The target is the EthD domain-containing protein from Sporocadaceae, and the binder is an antibody Fv, numbered sequentially along each chain.

Target: MAPVILNVAYPSGSDFNVEYYTSKHIPLAVEGWKAITSGLKDWKLYTPLGDNSPYAAVLEVTFESMEALVSVQTKAPAELQTKLKEDLVNYSTKPPSMWVSELKASL

Starting binder (H: heavy, L: light): VH: EVQLVESGGGLVKPGGSLKLSCAASGFTFSLYAMSWVRQTPEKRLEWVATISAGGSYTYYPDSVKGRFTISRDNAKNSLYLQMSSLRSEDTAMYYCARDSNEIFPWGYFAYWGQGTSVTVSS VL: EIVLTQSPALMAASPGEKVTITCSVSLSIKGAYIFWYQQKSETSPKPWIYGASDLASGVPVRFSGSGSGTSYSLTISSMEAEDAATYYCQQNRREPWTFGGGTKLEIK

This is the structural model for those sequences.
Amino acid sequence: MAPVILNVAYPSGSDFNVEYYTSKHIPLAVEGWKAITSGLKDWKLYTPLGDNSPYAAVLEVTFESMEALVSVQTKAPAELQTKLKEDLVNYSTKPPSMWVSELKASL
Amino acid sequence: EVQLVESGGGLVKPGGSLKLSCAASGFTFSLYAMSWVRQTPEKRLEWVATISAGGSYTYYPDSVKGRFTISRDNAKNSLYLQMSSLRSEDTAMYYCARDSNEIFPWGYFAYWGQGTSVTVSS
Amino acid sequence: EIVLTQSPALMAASPGEKVTITCSVSLSIKGAYIFWYQQKSETSPKPWIYGASDLASGVPVRFSGSGSGTSYSLTISSMEAEDAATYYCQQNRREPWTFGGGTKLEIK
């Protein structure tokens, strides 16, 4: 099984609050999702150093397989997902883009 | 290119049933939540139903809950809306819509089909 | 349910005029939850503005979006004939996701 990454990105100009996101929002998501699967392995948050990025922040959540990610998608309580969506007001003025990537190669 | 093509609309009497279909192409259908949105003859837009990418969760406003069932077949790249106990106020153009985000629905309709017309009349 | 009220329901503008269309929201929300669509006669709605202020791909720069709390606006800095359409606002803060009643914009 190949690892997959759920990417969650917020556009430039979102007044993105890194401290709130890392201390409040990500823990809410990760604790809830880890109750569903042991396949959530890692997360990393990146912010740009320069001005050329279309994003103010990019979160990468690593799942051991697509099956692990799908289990979260299918089993996460609707209440958790609603809380996560409603929390946006606390860290971003703009909505996220979300997409899934498959690991094809690495060092 | 993303394409959504609705079908199955027509004329039906009150209390009747109708099943709408939407054929999707140009994207990985199984990664996206999908929705139905309708436009009434008065040109008002109403969200009707949403289904998660895997098909496990369905969402409806109270106006159609219990009467409409959204479903999908990811192997056929197809979305469906089973409508029953139809009323005159269900008369509308029904659009298939793709959510903006993969995996988790966001409720922003990034792509719309051309629509299929449903008329509920005696 | 969050109700969106658009004003005016119908308006006309001459080429070159500034146009402002408003969307009032029954509950204070952030612009991240506000979207605009353009619909021309006999076509489906098209994404136009997302997150209250960001233009969708291909939207002319004469369009802009703004607002906060309970009041949001779509503005055309200089009306062109191709801008004649119906414009809808939409919120996704809470289900049911709801649309405004539309503003039909005509060219004089």

All the structures and binding effects here are computed estimates, not measurements, and only experiments could confirm them.

Trial 1 combined L:K30V with L:N92R. In the starting design, L:Lys30 in CDR-L1 lay against target Val89, while L:Asn92 in CDR-L3 touched target Lys85 and hydrogen-bonded to it through its own backbone. The double mutant is expected to be a much weaker binder, so the start remained the incumbent. The model gave no pose reliable enough to read new contacts from. One plausible problem is the like charge that L:Arg92 brings up to Lys85, but the two mutations can't be separated.

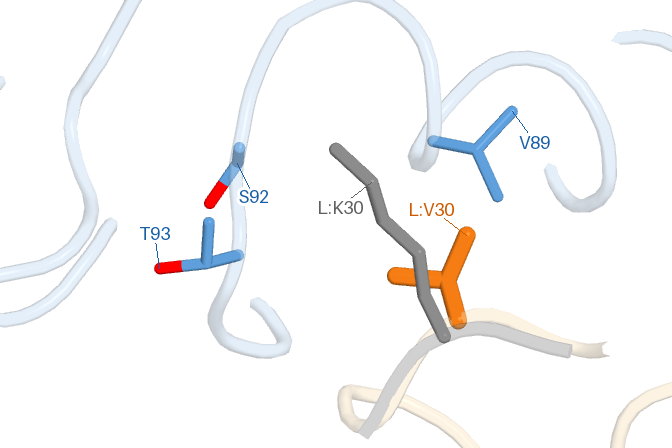
L:K30V in close-up, with the old side chain gray, the new one orange and target residues Val89, Ser92 and Thr93 blue. In every panel, a dashed line is a polar contact in that particular model; the description keeps to bonds found in a majority of the models.

Trial 2 was H:L31P, in CDR-H1. H:Leu31 made only marginal contact with target Met66. The mutation is predicted to be deleterious, and the incumbent stayed. H:Pro31 had no lasting contact with the target, and H:Trp106, over in CDR-H3, lost its packing against target Met98. Proline restricts a loop's backbone, which may have cost more than the small Met66 contact.

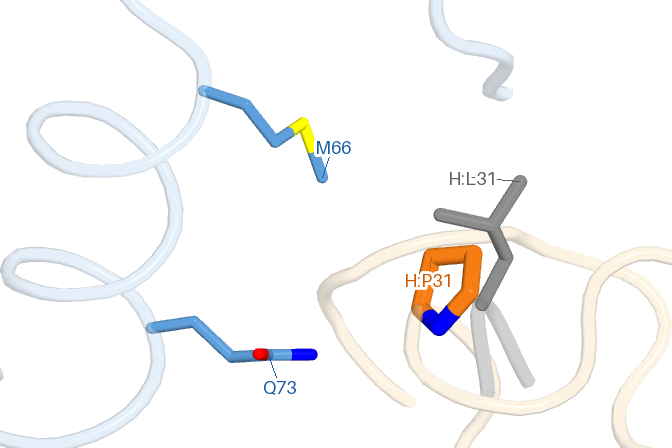
H:L31P in close-up, with target residues Met66 and Gln73.

Trial 3 went back to that position with H:L31Y/H:G54A. H:Leu31 grazed Met66, and H:Gly54 in CDR-H2 did little more than graze target Gln73. Together the mutations are predicted to be neutral, so they were not carried forward. H:Tyr31 did settle against Met66, and the backbone of H:Ala54 formed a hydrogen bond to Gln73. Those extra contacts brought no predicted gain, and the model doesn't show why.

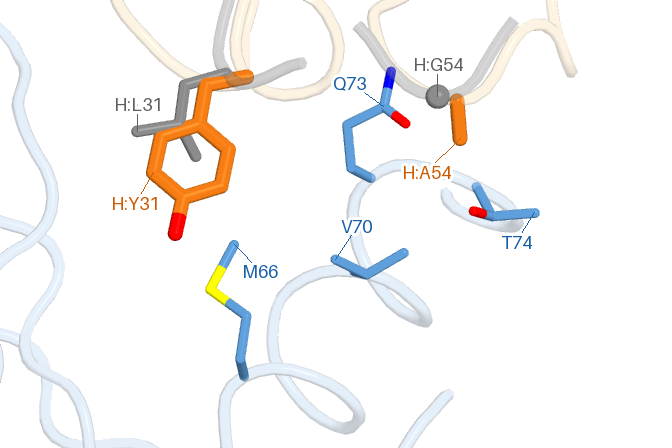
H:G54A and H:L31Y in close-up, with target residues Met66, Val70, Gln73 and Thr74.

Trial 4 was H:I103Y, in CDR-H3. H:Ile103 packed against target Leu69, Gln73 and Val100, and its backbone hydrogen-bonded to Gln73. The tyrosine version is a poorer predicted binder, and the incumbent held. H:Tyr103 kept the backbone bond and gained Met66 and Val70, but it lost Leu69, and H:Trp106 again lost Met98. A bulkier, more polar side chain probably suits this largely greasy patch less well than isoleucine.

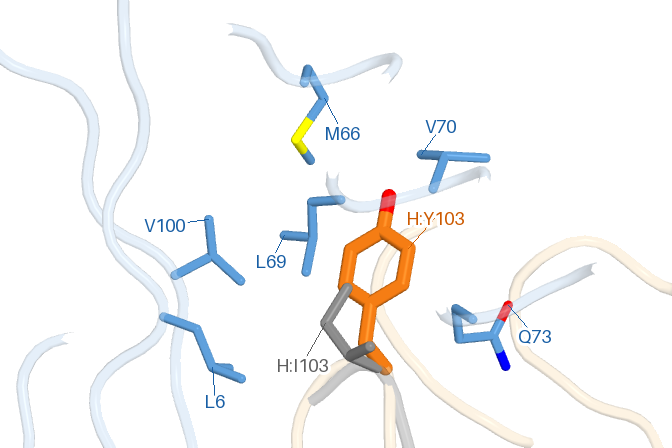
H:I103Y in close-up, with target residues Leu6, Met66, Leu69, Val70, Gln73 and Val100.

Trial 5 was H:Y57R, in CDR-H2. The side chain of H:Tyr57 hydrogen-bonded to the backbone of target Thr74 and Ala76 and rested on Thr74 and Lys75. With arginine there, the design is expected to be a stronger binder, and it became the incumbent. H:Arg57 kept all of those contacts and added a hydrogen bond to the backbone of Lys75. Arginine can form several hydrogen bonds at once, which likely helps on a stretch offering this much exposed backbone.

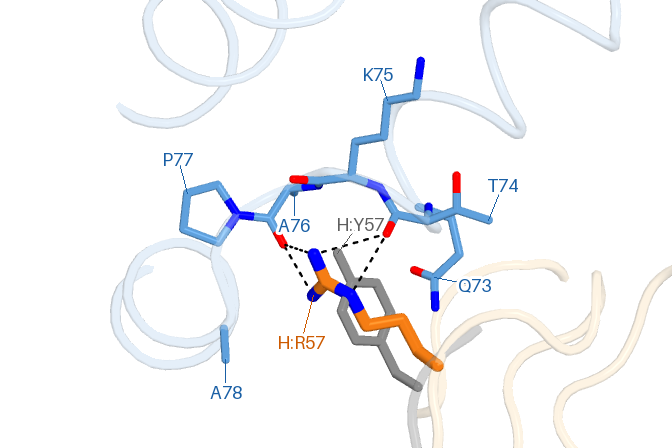
H:Y57R in close-up, with target residues Gln73, Thr74, Lys75, Ala76, Pro77 and Ala78.

Trial 6 paired H:N101Y with L:Y50E. H:Asn101 in CDR-H3 used its side chain to hydrogen-bond to the backbone of target Pro96 and Met98, and it also packed on Ser97 and Met98. L:Tyr50, a framework residue, only brushed target Pro95. The pair is predicted to be deleterious, so neither mutation was kept. H:Tyr101 held on to the Pro96 bond but lost the one to Met98, L:Glu50 made no lasting contact, and H:Phe104 and H:Trp106 lost packing nearby. The lost hydrogen bond may have contributed, though the two changes weren't tested apart.

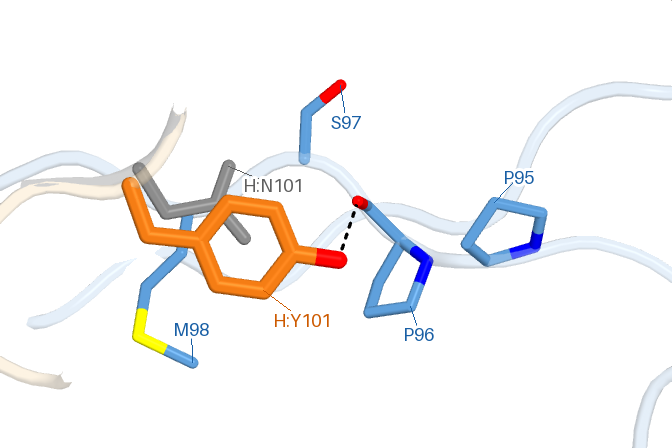
H:N101Y in close-up, with target residues Pro95, Pro96, Ser97 and Met98.

Trial 7 was H:E102Q. H:Glu102 in CDR-H3 paired backbone to backbone with target Met98, packed on Trp99, and hydrogen-bonded through its side chain to the backbone of Val100. The swap is predicted to be neutral, and the incumbent was left unchanged. H:Gln102 reproduced every one of those contacts. Glutamine is close to glutamate in size and still hydrogen-bonds, so the negative charge seems unnecessary here.

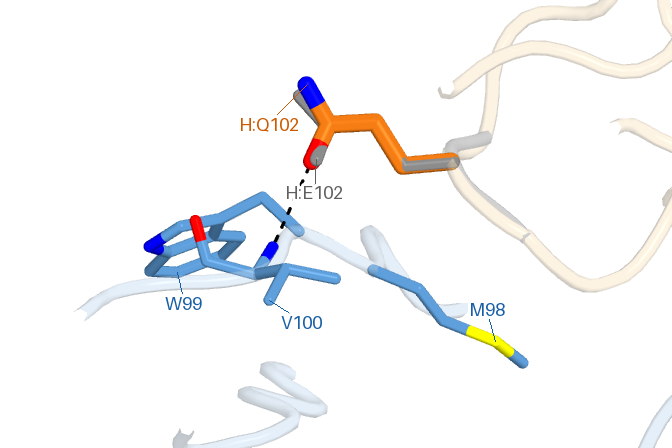
H:E102Q in close-up, with target residues Met98, Trp99 and Val100.

Trial 8 brought three mutations, H:S56R/L:A32I/L:R93L. H:Ser56 in CDR-H2 sat on target Thr74, L:Ala32 in CDR-L1 touched Leu88 and Lys94, and L:Arg93 in CDR-L3 just reached Glu86. The triple mutant is a better predicted binder and took over as the incumbent. L:Ile32 now covered Leu88, Thr93, Lys94 and Pro95, H:Arg56 stayed on Thr74, and L:Leu93 made only slight contact with Lys85 and Glu86. H:Arg57 also gained a hydrogen bond to the backbone of Gln73. The larger greasy surface of L:Ile32 may well have helped, but the trial can't assign credit among the three.

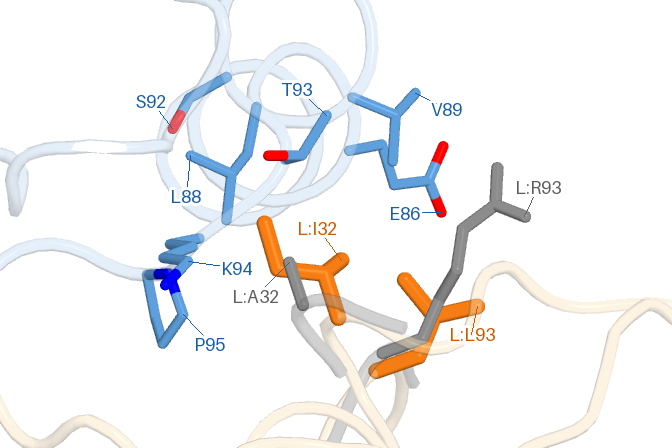
L:A32I and L:R93L in close-up, with target residues Glu86, Leu88, Val89, Ser92, Thr93, Lys94 and Pro95.

Trial 9 was L:I29L/L:N92D. L:Ile29 in CDR-L1 had no lasting target contact, and the backbone of L:Asn92 hydrogen-bonded to Lys85. The result is expected to be a weaker binder, so the incumbent survived. On paper the contacts improved: L:Asp92 kept the backbone bond and added a salt bridge to Lys85, and other residues gained contacts too. Nothing in the contacts accounts for the predicted loss.

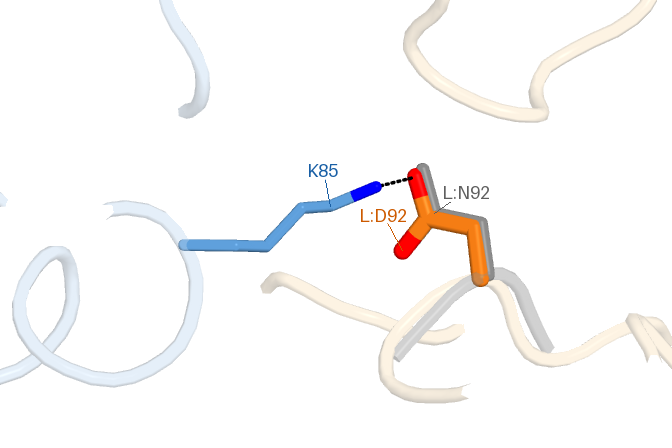
L:N92D in close-up, with target residue Lys85.

Trial 10 combined H:E102F with L:D54N. H:Glu102 still had its backbone pairing with Met98, its packing on Trp99 and its side-chain bond to the Val100 backbone, while L:Asp54 in CDR-L2 formed a salt bridge with target Lys94. The double mutant is predicted to be strongly deleterious, and the incumbent stayed. H:Phe102 packed on Leu6 and Met98 instead, losing both the pairing and the Val100 bond. L:Asn54 still hydrogen-bonded to Lys94, but without a charge. Phenylalanine's side chain can't hydrogen-bond, a likely part of the problem, though L:D54N may share the blame.

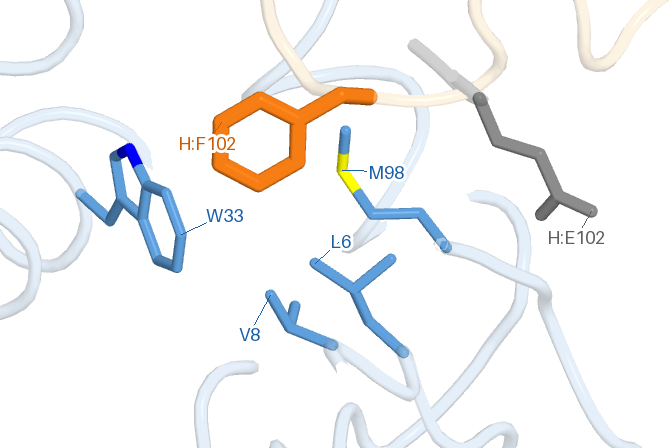
H:E102F in close-up, with target residues Leu6, Val8, Trp33 and Met98.

Trial 11 was H:I103K. In the incumbent, H:Ile103 packed against Met66, Leu69, Gln73 and Val100. Lysine makes this a far poorer predicted binder, so isoleucine stayed. H:Lys103 kept only Gln73, and H:Arg57 lost its bond to the Gln73 backbone. A charged side chain is probably costly in a patch lined by Met66, Leu69 and Val100.

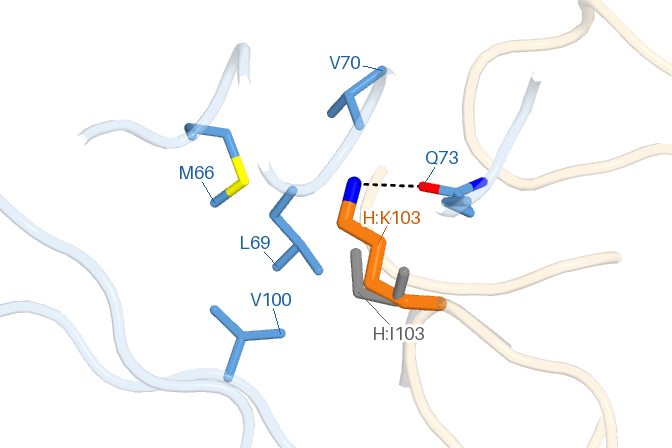
H:I103K in close-up, with target residues Met66, Leu69, Val70, Gln73 and Val100.

Trial 12 tested H:S52R/H:R56K/L:I32T. H:Ser52 in CDR-H2 skimmed Gln73, H:Arg56 lay on Thr74, and L:Ile32 covered Leu88, Thr93, Lys94 and Pro95. The combination is expected to be a much weaker binder, and none of it was kept. H:Arg52 gained packing on Gln73 and a hydrogen bond to its backbone, but H:Arg57 lost its own bond there. H:Lys56 still touched Thr74, whereas L:Thr32 reached only Leu88. The smaller, more polar threonine may explain part of the drop, but not provably.

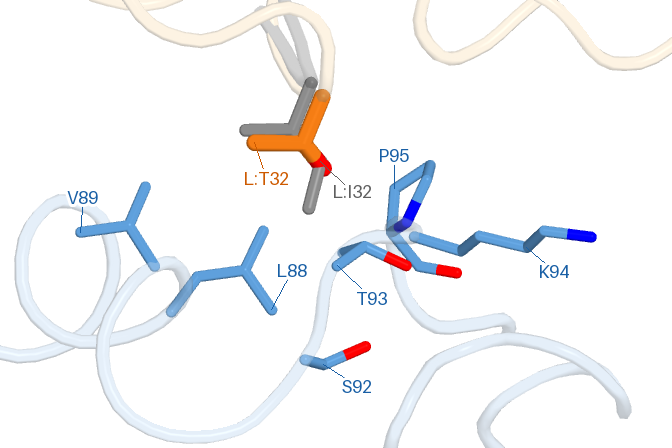
L:I32T in close-up, with target residues Leu88, Val89, Ser92, Thr93, Lys94 and Pro95.

Trial 13 brought back H:E102Q, this time with L:R94Y. H:Glu102 had the same contacts as before, and L:Arg94 in CDR-L3 formed a salt bridge with Glu86. The pair is predicted to be beneficial and became the incumbent. H:Gln102 again matched glutamate contact for contact. L:Tyr94 replaced the salt bridge with a hydrogen bond to Glu86 plus packing on it, and L:Leu93 now packed on Lys85 and Glu86. Since H:E102Q alone was neutral in an earlier background, L:R94Y is the likelier contributor, though it was never tested by itself.

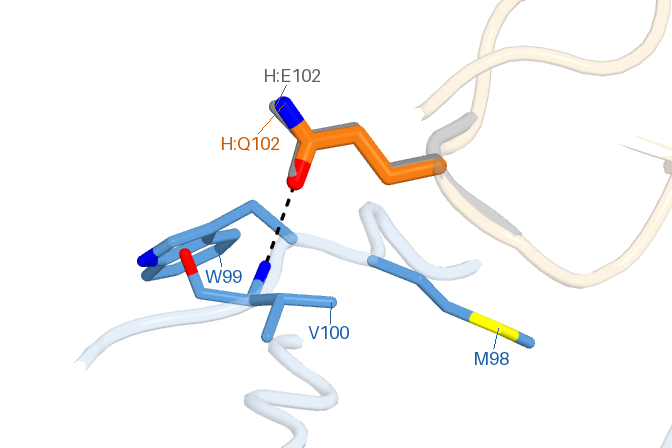
H:E102Q in close-up, with target residues Met98, Trp99 and Val100.

Trial 14 was L:I32V, at the position where isoleucine covered Leu88, Thr93, Lys94 and Pro95. It is predicted to be neutral, so the incumbent kept its isoleucine. L:Val32 touched the same four residues, consistent with valine being only slightly smaller and just as greasy.

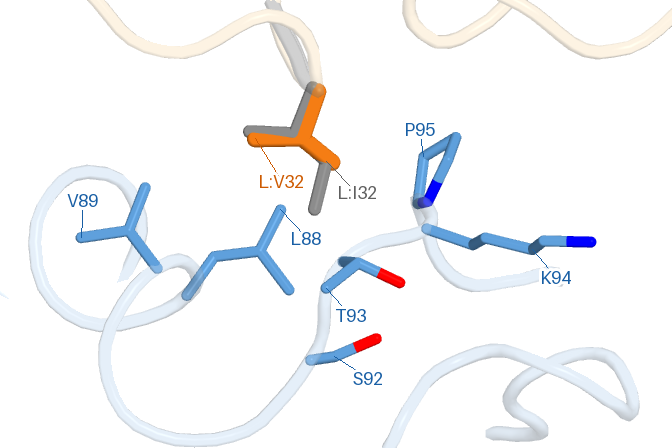
L:I32V in close-up, with target residues Leu88, Val89, Ser92, Thr93, Lys94 and Pro95.

Trial 15 was H:F104H, in CDR-H3, where H:Phe104 packed against Leu6, Trp33, Gln73 and Met98. Histidine gives a poorer predicted binder, and the incumbent stood. H:His104 hydrogen-bonded to Gln73 and packed on Gln73 and Gln81, but lost Leu6, Trp33 and Met98. Its smaller, more polar ring is probably a poor substitute among those greasy neighbors.

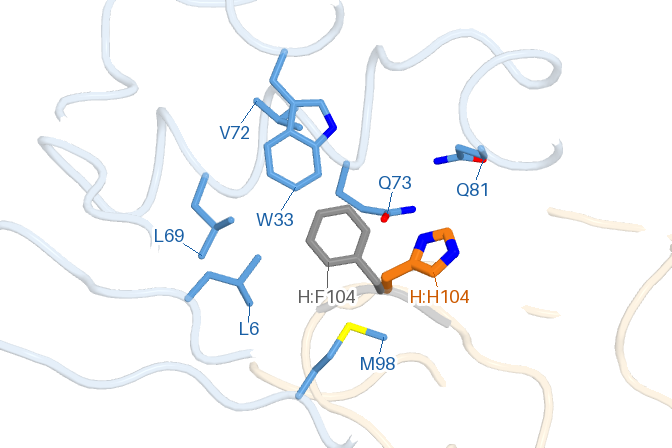
H:F104H in close-up, with target residues Leu6, Trp33, Leu69, Val72, Gln73, Gln81 and Met98.

The best design overall is therefore the one from trial 13, carrying H:S56R, H:Y57R, H:E102Q, L:A32I, L:R93L and L:R94Y. It is predicted to bind far more strongly than the start.

Best design: VH: EVQLVESGGGLVKPGGSLKLSCAASGFTFSLYAMSWVRQTPEKRLEWVATISAGGRRTYYPDSVKGRFTISRDNAKNSLYLQMSSLRSEDTAMYYCARDSNQIFPWGYFAYWGQGTSVTVSS VL: EIVLTQSPALMAASPGEKVTITCSVSLSIKGIYIFWYQQKSETSPKPWIYGASDLASGVPVRFSGSGSGTSYSLTISSMEAEDAATYYCQQNLYEPWTFGGGTKLEIK

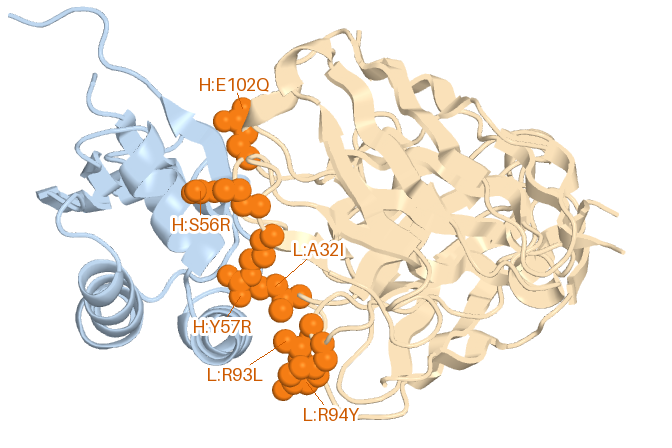
The whole complex, with the target pale blue, the binder pale orange, and the side chains that differ from the start shown as orange spheres.

So what does this target want from a binder? The predictions favor a greasy, well-fitted CDR-H3. H:103 wants isoleucine against Leu69 and Val100, since both tyrosine and lysine were worse, and H:104 wants phenylalanine among Leu6, Trp33 and Met98. H:102 does best with a side chain that hydrogen-bonds to the Val100 backbone, and glutamate or glutamine will serve. H:Asn101 looks worth keeping for its bonds to the Pro96 and Met98 backbone, although its replacement was only tested alongside another mutation.

In CDR-H2, arginine at H:57 is the clearest single gain, reaching the exposed backbone around Thr74 to Ala76. On the light chain, L:32 favors a mid-sized greasy residue, isoleucine or valine, over Leu88 and Pro95. Tyrosine at L:94, beside Glu86, looks promising but isn't isolated.

As for what to avoid, the predictions speak against a charge at H:103, a polar ring at H:104 and proline at H:31. They also advise caution at L:92, where both arginine and aspartate appeared in losing combinations. Finally, extra contacts alone are a weak guide: trials 3 and 9 both gained some without any predicted improvement.